# Designing a nanobody against threonylcarbamoyl-AMP synthase

This site on bacterial threonylcarbamoyl-AMP synthase poses a problem of mixed chemistry. Acidic and basic side chains share its helices and loops with alanines, a proline and a tryptophan, so a binder must accommodate both charged and nonpolar surface.

Target sequence: MKHVPLLDTATAAEKLRIGQVIAYPTEAVYGLGCDPANETAVRKILAMKGRHESAGLVLIASELSELQPWVAEVDPALLDKAMKTWPGPITWLFPRAKGVPDYVAGRHPTVAVRITAHGPSRDLCRAFGSALISTSANHTAASPARSAQEVENYFGDQLAGILAGELGGAQNPSEIRDLVSGETLRQG

Starting nanobody: QVQLQESGGGLVQAGGSLRLSCKASGISVSKSLMTWYRQAPGKERELVALIKPSGSTFTVDSVKGRFTISRDNVQNTVYLEMNNLKPEDTAVYYCNARDFRLFLDYWGQGTQVTVSS

Predicted starting complex, target first:
Amino acid sequence: MKHVPLLDTATAAEKLRIGQVIAYPTEAVYGLGCDPANETAVRKILAMKGRHESAGLVLIASELSELQPWVAEVDPALLDKAMKTWPGPITWLFPRAKGVPDYVAGRHPTVAVRITAHGPSRDLCRAFGSALISTSANHTAASPARSAQEVENYFGDQLAGILAGELGGAQNPSEIRDLVSGETLRQG
Amino acid sequence: QVQLQESGGGLVQAGGSLRLSCKASGISVSKSLMTWYRQAPGKERELVALIKPSGSTFTVDSVKGRFTISRDNVQNTVYLEMNNLKPEDTAVYYCNARDFRLFLDYWGQGTQVTVSS
């Protein structure tokens, strides 16, 4: 069997809960996702990408409450700054909450987080009930997958499935900004 | 020690109602992600409903409008109100709690729900 199954939202969420890795469409590219609390699943994504844990990964969510376990408390003015861009295509580096593992946040004192506006991704987060790992679906140095077929070509035998849905209309992955300094680390 | 105890299962005729309870100790239901799952014989476990610390809920389409998740913070208990039950709702129902301070999941032992036609 060479075909990776297309999953509906509830099925994809269940795969995530049992520690499996899936691909799913985002605004611009397909992402790889897993339960950020499952170390084995997160390390599988790192291995699939050839990515060292020191780099850290992004967490996406459907609402702020899903992110709060992962981020430290911040000044209400800083939180409001991020919230004015969300739901949306800006990833903010928040100060990292105590206990967030290095396999999620890397060597950073911050964790990269975003409340997504993209319907399929947002619905997946809602069904999962908490934040998800999100990283582009590609090997190191390769172009991110922009179709289910490209995802299958890259990772077919390593995925539990691909969430059905369309990419959003964005050309590029999200912008990354540091919350405290305001510095842009990656252009959108 | 964290413990989750499900109760309220049983045999019911199609169209009937049941209320499942998940009483927690050692963990606060109001500060945890609380989820009901079910597993029918020979099938994989599937999500039924969840309630987040914020109070927001999610219920899968197959039971939406029939099942309602809620919680009682004083009794530290989560409920699943099941109405208009159908034979396909027959399963063992499990309570799960995710503790965000420790990033751990806890499971109850489950309660059997059997819906006869």
């Amino acid at each position: 069997m060479k075909h990776v199954p297309l999953l509906d939202t509830a099925t994809a969420a269940e795969k995530l809960r049992i520690g499996q890795v899936i691909a799913y469409p985002t605004e611009a590219v397909y992402g790889l996702g897993c339960d950020p609390a499952n170390e084995t699943a997160v390390r599988k994504i790192l291995a699939m990408k050839g990515r060292h844990e020191s780099a850290g990964l992004v967490l996406i969510a459907s609402e702020l409450s899903e992110l709060q376990p992962w981020v430290a408390e911040v000044d209400p003015a800083l939180l409001d700054k991020a919230m004015k861009t969300w739901p949306g295509p800006i990833t903010w580096l928040f100060p990292r909450a105590k206990g967030v593992p290095d396999y999620v946040a890397g060597r950073h004192p911050t964790v990269a987080v975003r409340i997504t506006a993209h319907g399929p991704s947002r619905d997946l987060c809602r069904a999962f009930g908490s934040a998800l790992i999100s990283t582009s679906a590609n090997h190191t140095a390769a172009s991110p997958a922009r179709s289910a077929q490209e995802v299958e070509n890259y990772f077919g035998d390593q995925l539990a499935g691909i969430l059905a849905g369309e990419l959003g209309g964005a050309q590029n992955p999200s912008e990354i900004r540091d919350l405290v300094s305001g510095e842009t680390l990656r252009q959108g | 020690q964290v413990q989750l105890q499900e109760s309220g299962g049983g045999l019911v005729q199609a169209g009937g109602s049941l209320r499942l309870s998940c009483k927690a100790s050692g963990i606060s239901v109001s500060k945890s992600l609380m989820t009901w799952y079910r597993q029918a014989p020979g099938k994989e476990r599937e999500l039924v409903a969840l309630i987040k610390p914020s109070g927001s809920t999610f219920t899968v389409d197959s039971v939406k409008g029939r099942f309602t998740i809620s919680r009682d913070n004083v009794q530290n208990t989560v409920y699943l109100e099941m109405n208009n039950l159908k034979p396909e709702d027959t399963a063992v129902y499990y309570c799960n709690a995710r503790d965000f301070r420790l990033f751990l999941d806890y499971w109850g032992q489950g309660t059997q729900v059997t819906v006869s036609s």

All structures and binding outcomes here are computed, not measured. Residues are numbered sequentially along each chain, without an antibody numbering scheme. Mutations are always in the binder, and each trial is compared with the parent sequence, the best design up to that point.

## Trial 1

The binder's F58, in CDR2, rests against target R126 and A127. Is F58M favourable or unfavourable for binding?

Prediction: Unfavourable. The model finds no reliable pose, and F58 stays. Flexible methionine may cover this patch less well than a flat ring.

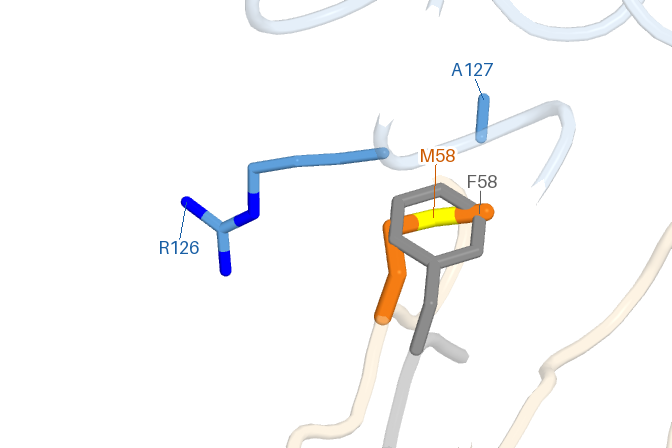
F58M beside target R126 and A127, with the old side chain gray, the new one orange and target residues blue. In every panel, a dashed line is a polar contact in that particular model; the text counts only contacts that most of the models share.

## Trial 2

F58Y adds a hydroxyl to the same ring over target R126 and A127. Is binding gained or reduced?

Prediction: Gained, and F58Y joins the parent sequence. Tyrosine touches the same two residues, so the contacts do not explain the gain, though they fit a preference for a ring here.

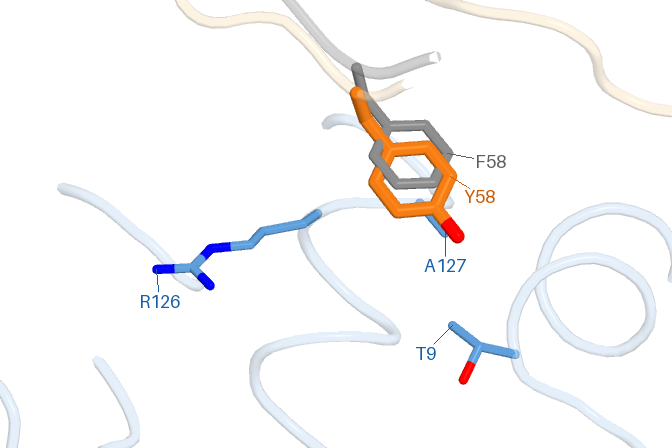
F58Y with target T9, R126 and A127.

## Trial 3

The binder's T35, in CDR1, grazes target R17, while Y58 lies on target R126 and A127. Is there any binding penalty from T35W/Y58K?

Prediction: Yes, a large one, and both mutations are dropped. No dependable pose emerges. Tryptophan may crowd the interface, or lysine may be a poor replacement for a ring beside an arginine.

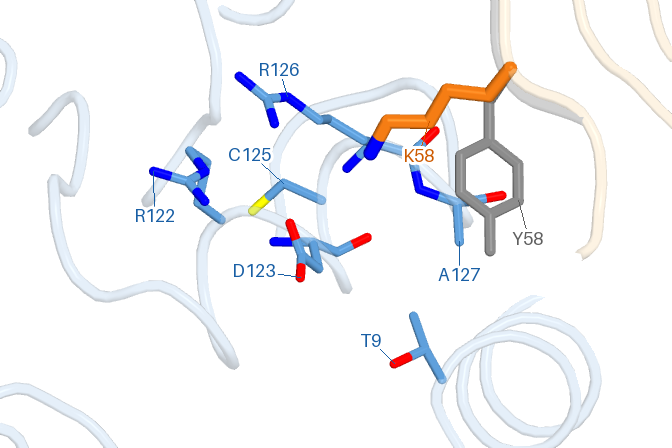
Y58K overlaid on the parent's pose, with target R122, D123, R126 and A127.

## Trial 4

In CDR2, S56 hydrogen-bonds to target E63, and Y58 covers target R126 and A127. True or false: S56K/Y58E makes a weaker binder.

Prediction: True, much weaker, so the parent sequence stands. Both new charges look complementary to their neighbours, yet the pose is uncertain. Blame cannot be divided, but every variant lacking a ring at 58 fares poorly.

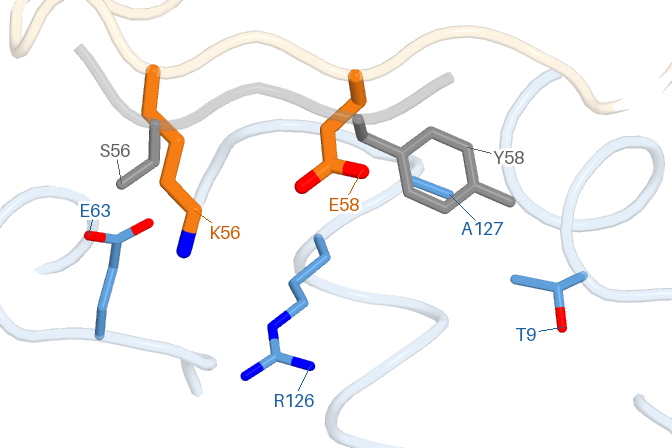
S56K/Y58E with target E63, R126 and A127.

## Trial 5

In CDR3, F100 contacts target P69 and S130, and F103 contacts target A37, P69 and W70. Does F100Y/F103L affect binding?

Prediction: It seems to: binding improves, and both mutations are kept. Y100 packs against target E66 and P69 and hydrogen-bonds to the G129 backbone, while L103 retains P69 and W70. Adding a polar anchor while preserving nonpolar contact may explain the gain, though neither mutation is tested alone.

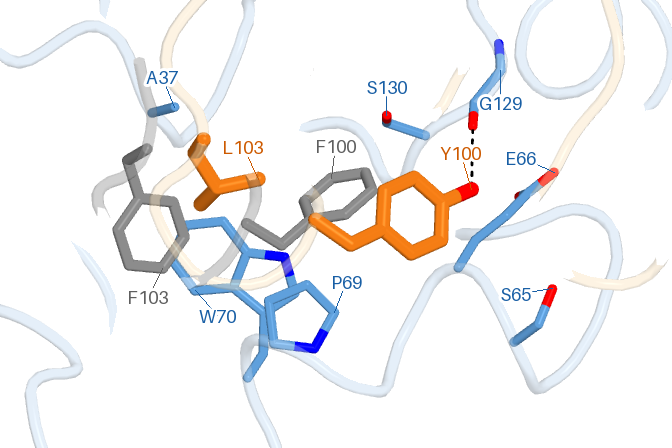
F100Y/F103L with target A37, E66, P69, W70 and G129.

## Trial 6

Neither D99 nor L104, both in CDR3, makes lasting contact with the target. Is D99N/L104K favourable or unfavourable?

Prediction: Favourable, and the pair is carried forward. The new residues make no lasting contact either, so any explanation is indirect, perhaps loop shape or a more positive net charge.

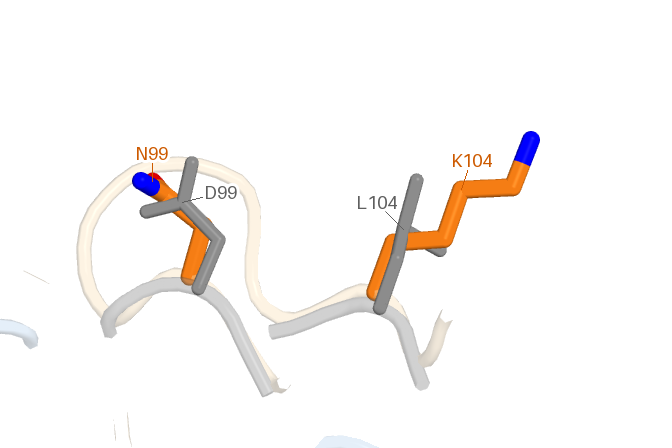
D99N/L104K, with no target residue near enough to draw.

## Trial 7

S54, in CDR2, hydrogen-bonds to target E63. Is binding gained or reduced with S54L?

Prediction: Reduced, so S54 remains. Leucine reaches target S65 but cannot supply the hydrogen bond, and the binder's K52 loses its packing against target E66. This acidic patch seems to prefer a small polar partner.

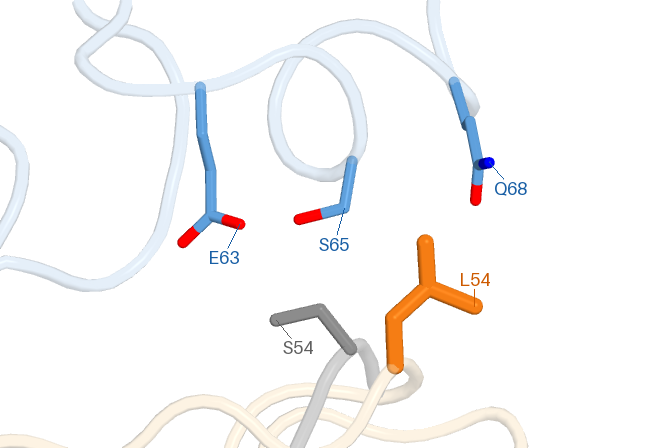
S54L with target E63, S65 and Q68.

## Trial 8

L50, in CDR2, touches target G129, and L103 now sits against target A37, P69 and W70. Does L50F/L103Y carry a binding penalty?

Prediction: Yes, a heavy one, and neither mutation is kept. The model cannot place the binder with confidence. Either ring could cause crowding, although position 103 has already accommodated phenylalanine.

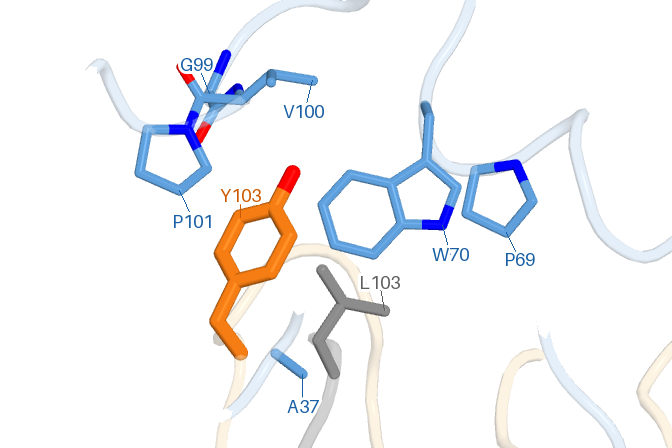
L103Y with target A37, P69 and W70.

## Trial 9

L50N puts an amide in place of the leucine touching target G129. True or false: this weakens binding.

Prediction: False, binding strengthens, and N50 enters the parent sequence. It hydrogen-bonds to the backbone of target R126 and A127, probably satisfying carbonyls at the end of a helix, which leucine cannot do. The binder's L47 also gains contact with target A10, and K52 gains a hydrogen bond to target S62.

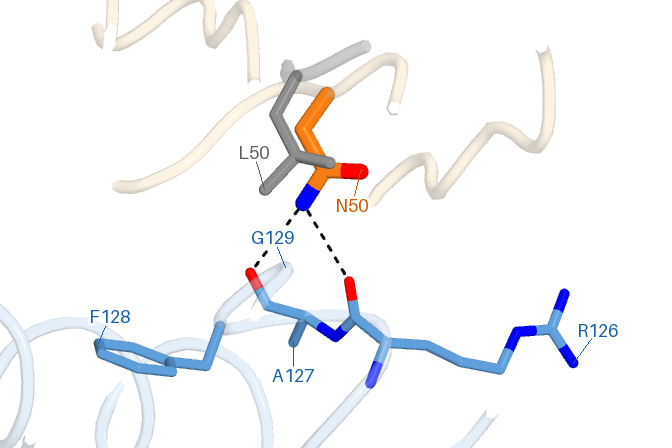
L50N with target R126, A127, F128 and G129.

## Trial 10

D105, in CDR3, forms a salt bridge with target R17. Does D105F affect binding?

Prediction: It seems to: binding improves, and F105 is retained. The ring packs against R17, as the binder's Y37 now does. The binder's R98 is no longer close to that like charge and hydrogen-bonds to target S130, although binder R45 now lies near R17. Covering the arginine with rings apparently outweighs the lost salt bridge.

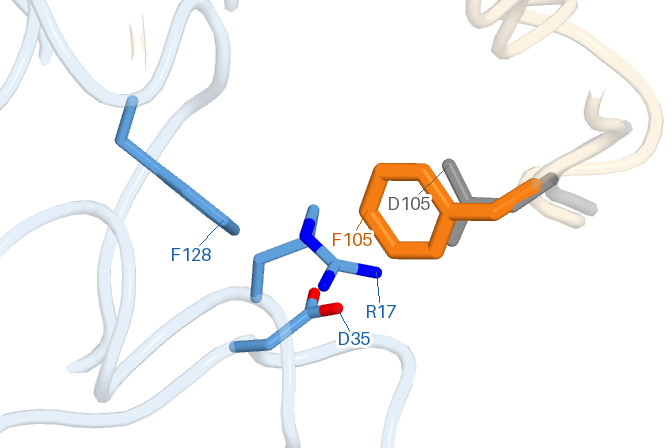
D105F with target R17, D35 and F128.

## Trial 11

L33, in CDR1, lies against target G129, and F105 against target R17. Is L33I/F105Y favourable or unfavourable?

Prediction: Strongly unfavourable, and the pair is discarded. Both contacts persist, Y105 adds a hydrogen bond to the R17 backbone, and binder R101 reaches target P69. However, binder R98 loses its bond to target S130, and K52 its packing on target E63. These losses may matter, but they do not clearly explain so large a drop.

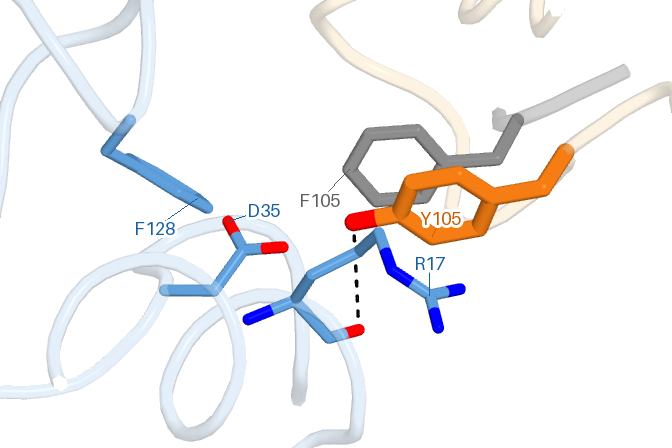
F105Y with target R17, D35 and F128.

## Trial 12

R98, in CDR3, forms a salt bridge with target D35 and a hydrogen bond to S130, while F105 covers target R17. Is binding gained or reduced with R98Y/F105L?

Prediction: Greatly reduced, so the parent sequence holds. The pose shifts, and Y98 only brushes target R17, A37 and S130. L105 still meets R17, but binder Y37 stops packing there, and K52 loses its bond to target S62. The missing salt bridge is a plausible cause, as is the missing ring.

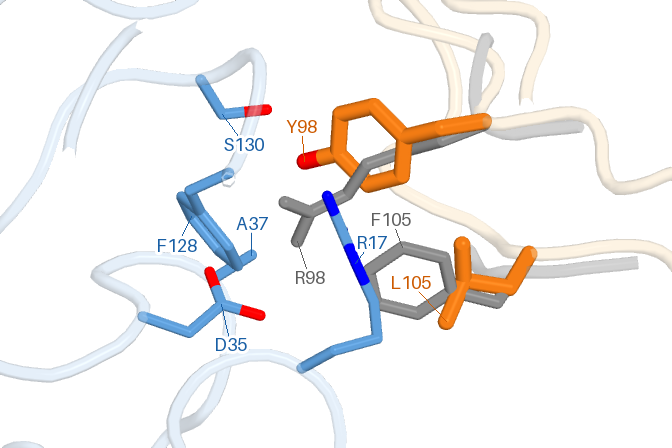
R98Y/F105L with target R17, D35, A37 and S130.

## Trial 13

K52, in CDR2, forms salt bridges with target E63 and E66, hydrogen-bonds to S62 and touches G129. Is there any binding penalty from K52Y?

Prediction: Yes, a severe one, and K52 stays. No reliable pose is found. A bulky, neutral ring presumably cannot replace a positive charge shared between two glutamates.

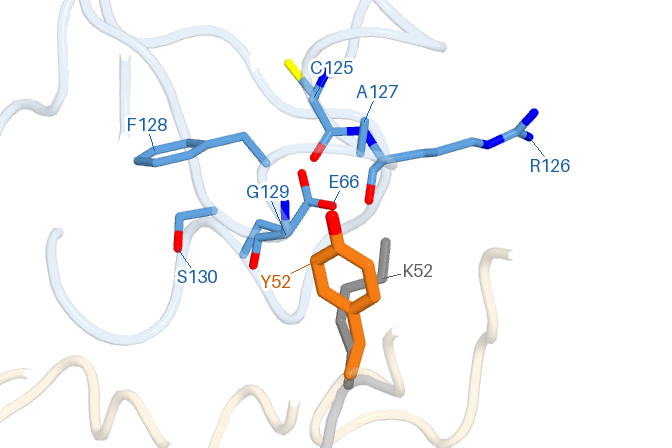
K52Y overlaid on the parent's pose, with target E66, G129 and S130.

## Trial 14

L33 contacts target G129, and L103 contacts target A37, P69 and W70. True or false: L33A/L103F makes a weaker binder.

Prediction: True, far weaker, and both leucines remain. F103 keeps all three partners, but A33 scarcely reaches G129, and binder R98 loses its bond to target S130. A gap at 33 may be responsible, though the returning phenylalanine could contribute.

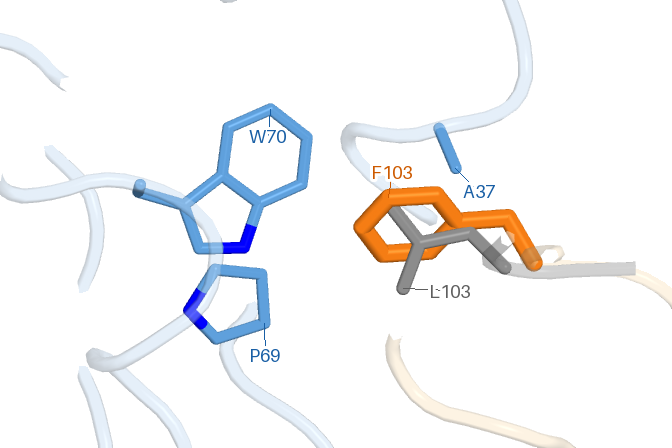
L103F with target A37, P69 and W70.

## Trial 15

N50 hydrogen-bonds to the backbone of target R126 and A127, and F105 rests on target R17. Does N50E/F105Y affect binding?

Prediction: It seems to: binding weakens sharply, and neither mutation is adopted. The pose becomes uncertain. Glutamate normally cannot donate hydrogen bonds to carbonyls, but Y105 appears in both this setback and trial 11, so it is also suspect.

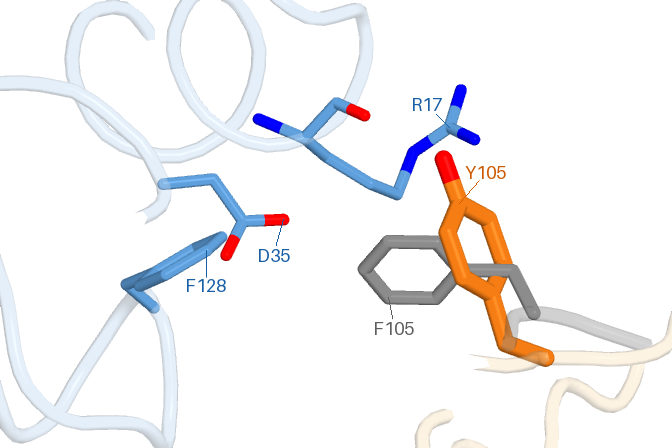
F105Y overlaid on the parent's pose, with target R17, D35 and F128.

## What this target wants

The best design comes from trial 10 and carries L50N/F58Y/D99N/F100Y/F103L/L104K/D105F. It is predicted to bind far better than the starting nanobody, with a confidently modelled interface.

Final sequence: QVQLQESGGGLVQAGGSLRLSCKASGISVSKSLMTWYRQAPGKERELVANIKPSGSTYTVDSVKGRFTISRDNVQNTVYLEMNNLKPEDTAVYYCNARNYRLLKFYWGQGTQVTVSS

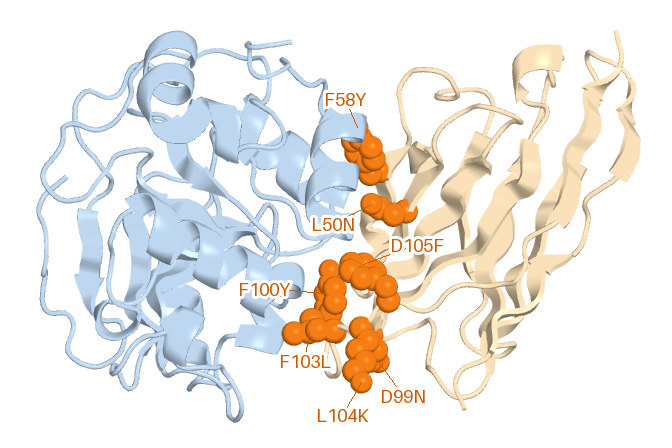
The final complex, with the target pale blue, the binder pale orange and side chains that differ from the start as orange spheres.

The predictions favour matching each patch separately. Target E63 and E66 suit lysine at binder position 52, supported by serines at 54 and 56, and target D35 pairs with arginine at 98. The backbone from target R126 to G129 suits hydrogen-bond donors, supplied by asparagine at 50 and tyrosine at 100.

Target arginines R126 and R17 appear to welcome rings: tyrosine at binder position 58 and phenylalanine at 105, the latter joined by framework Y37 and W107. Leucines at 33 and 103 cover target G129 and the A37, P69 and W70 patch, respectively. The evidence for 33, 56, 98, 100 and 103 comes only from paired mutations, as does that for N99 and K104, which make no steady contact.

The predictions argue against removing the ring at 58, the charge at 52 or the hydrogen bond at 54. More tentatively, avoid bulk at 35 and 50, an acid at 50, a smaller or β-branched residue at 33, and tyrosine at 98 or 105.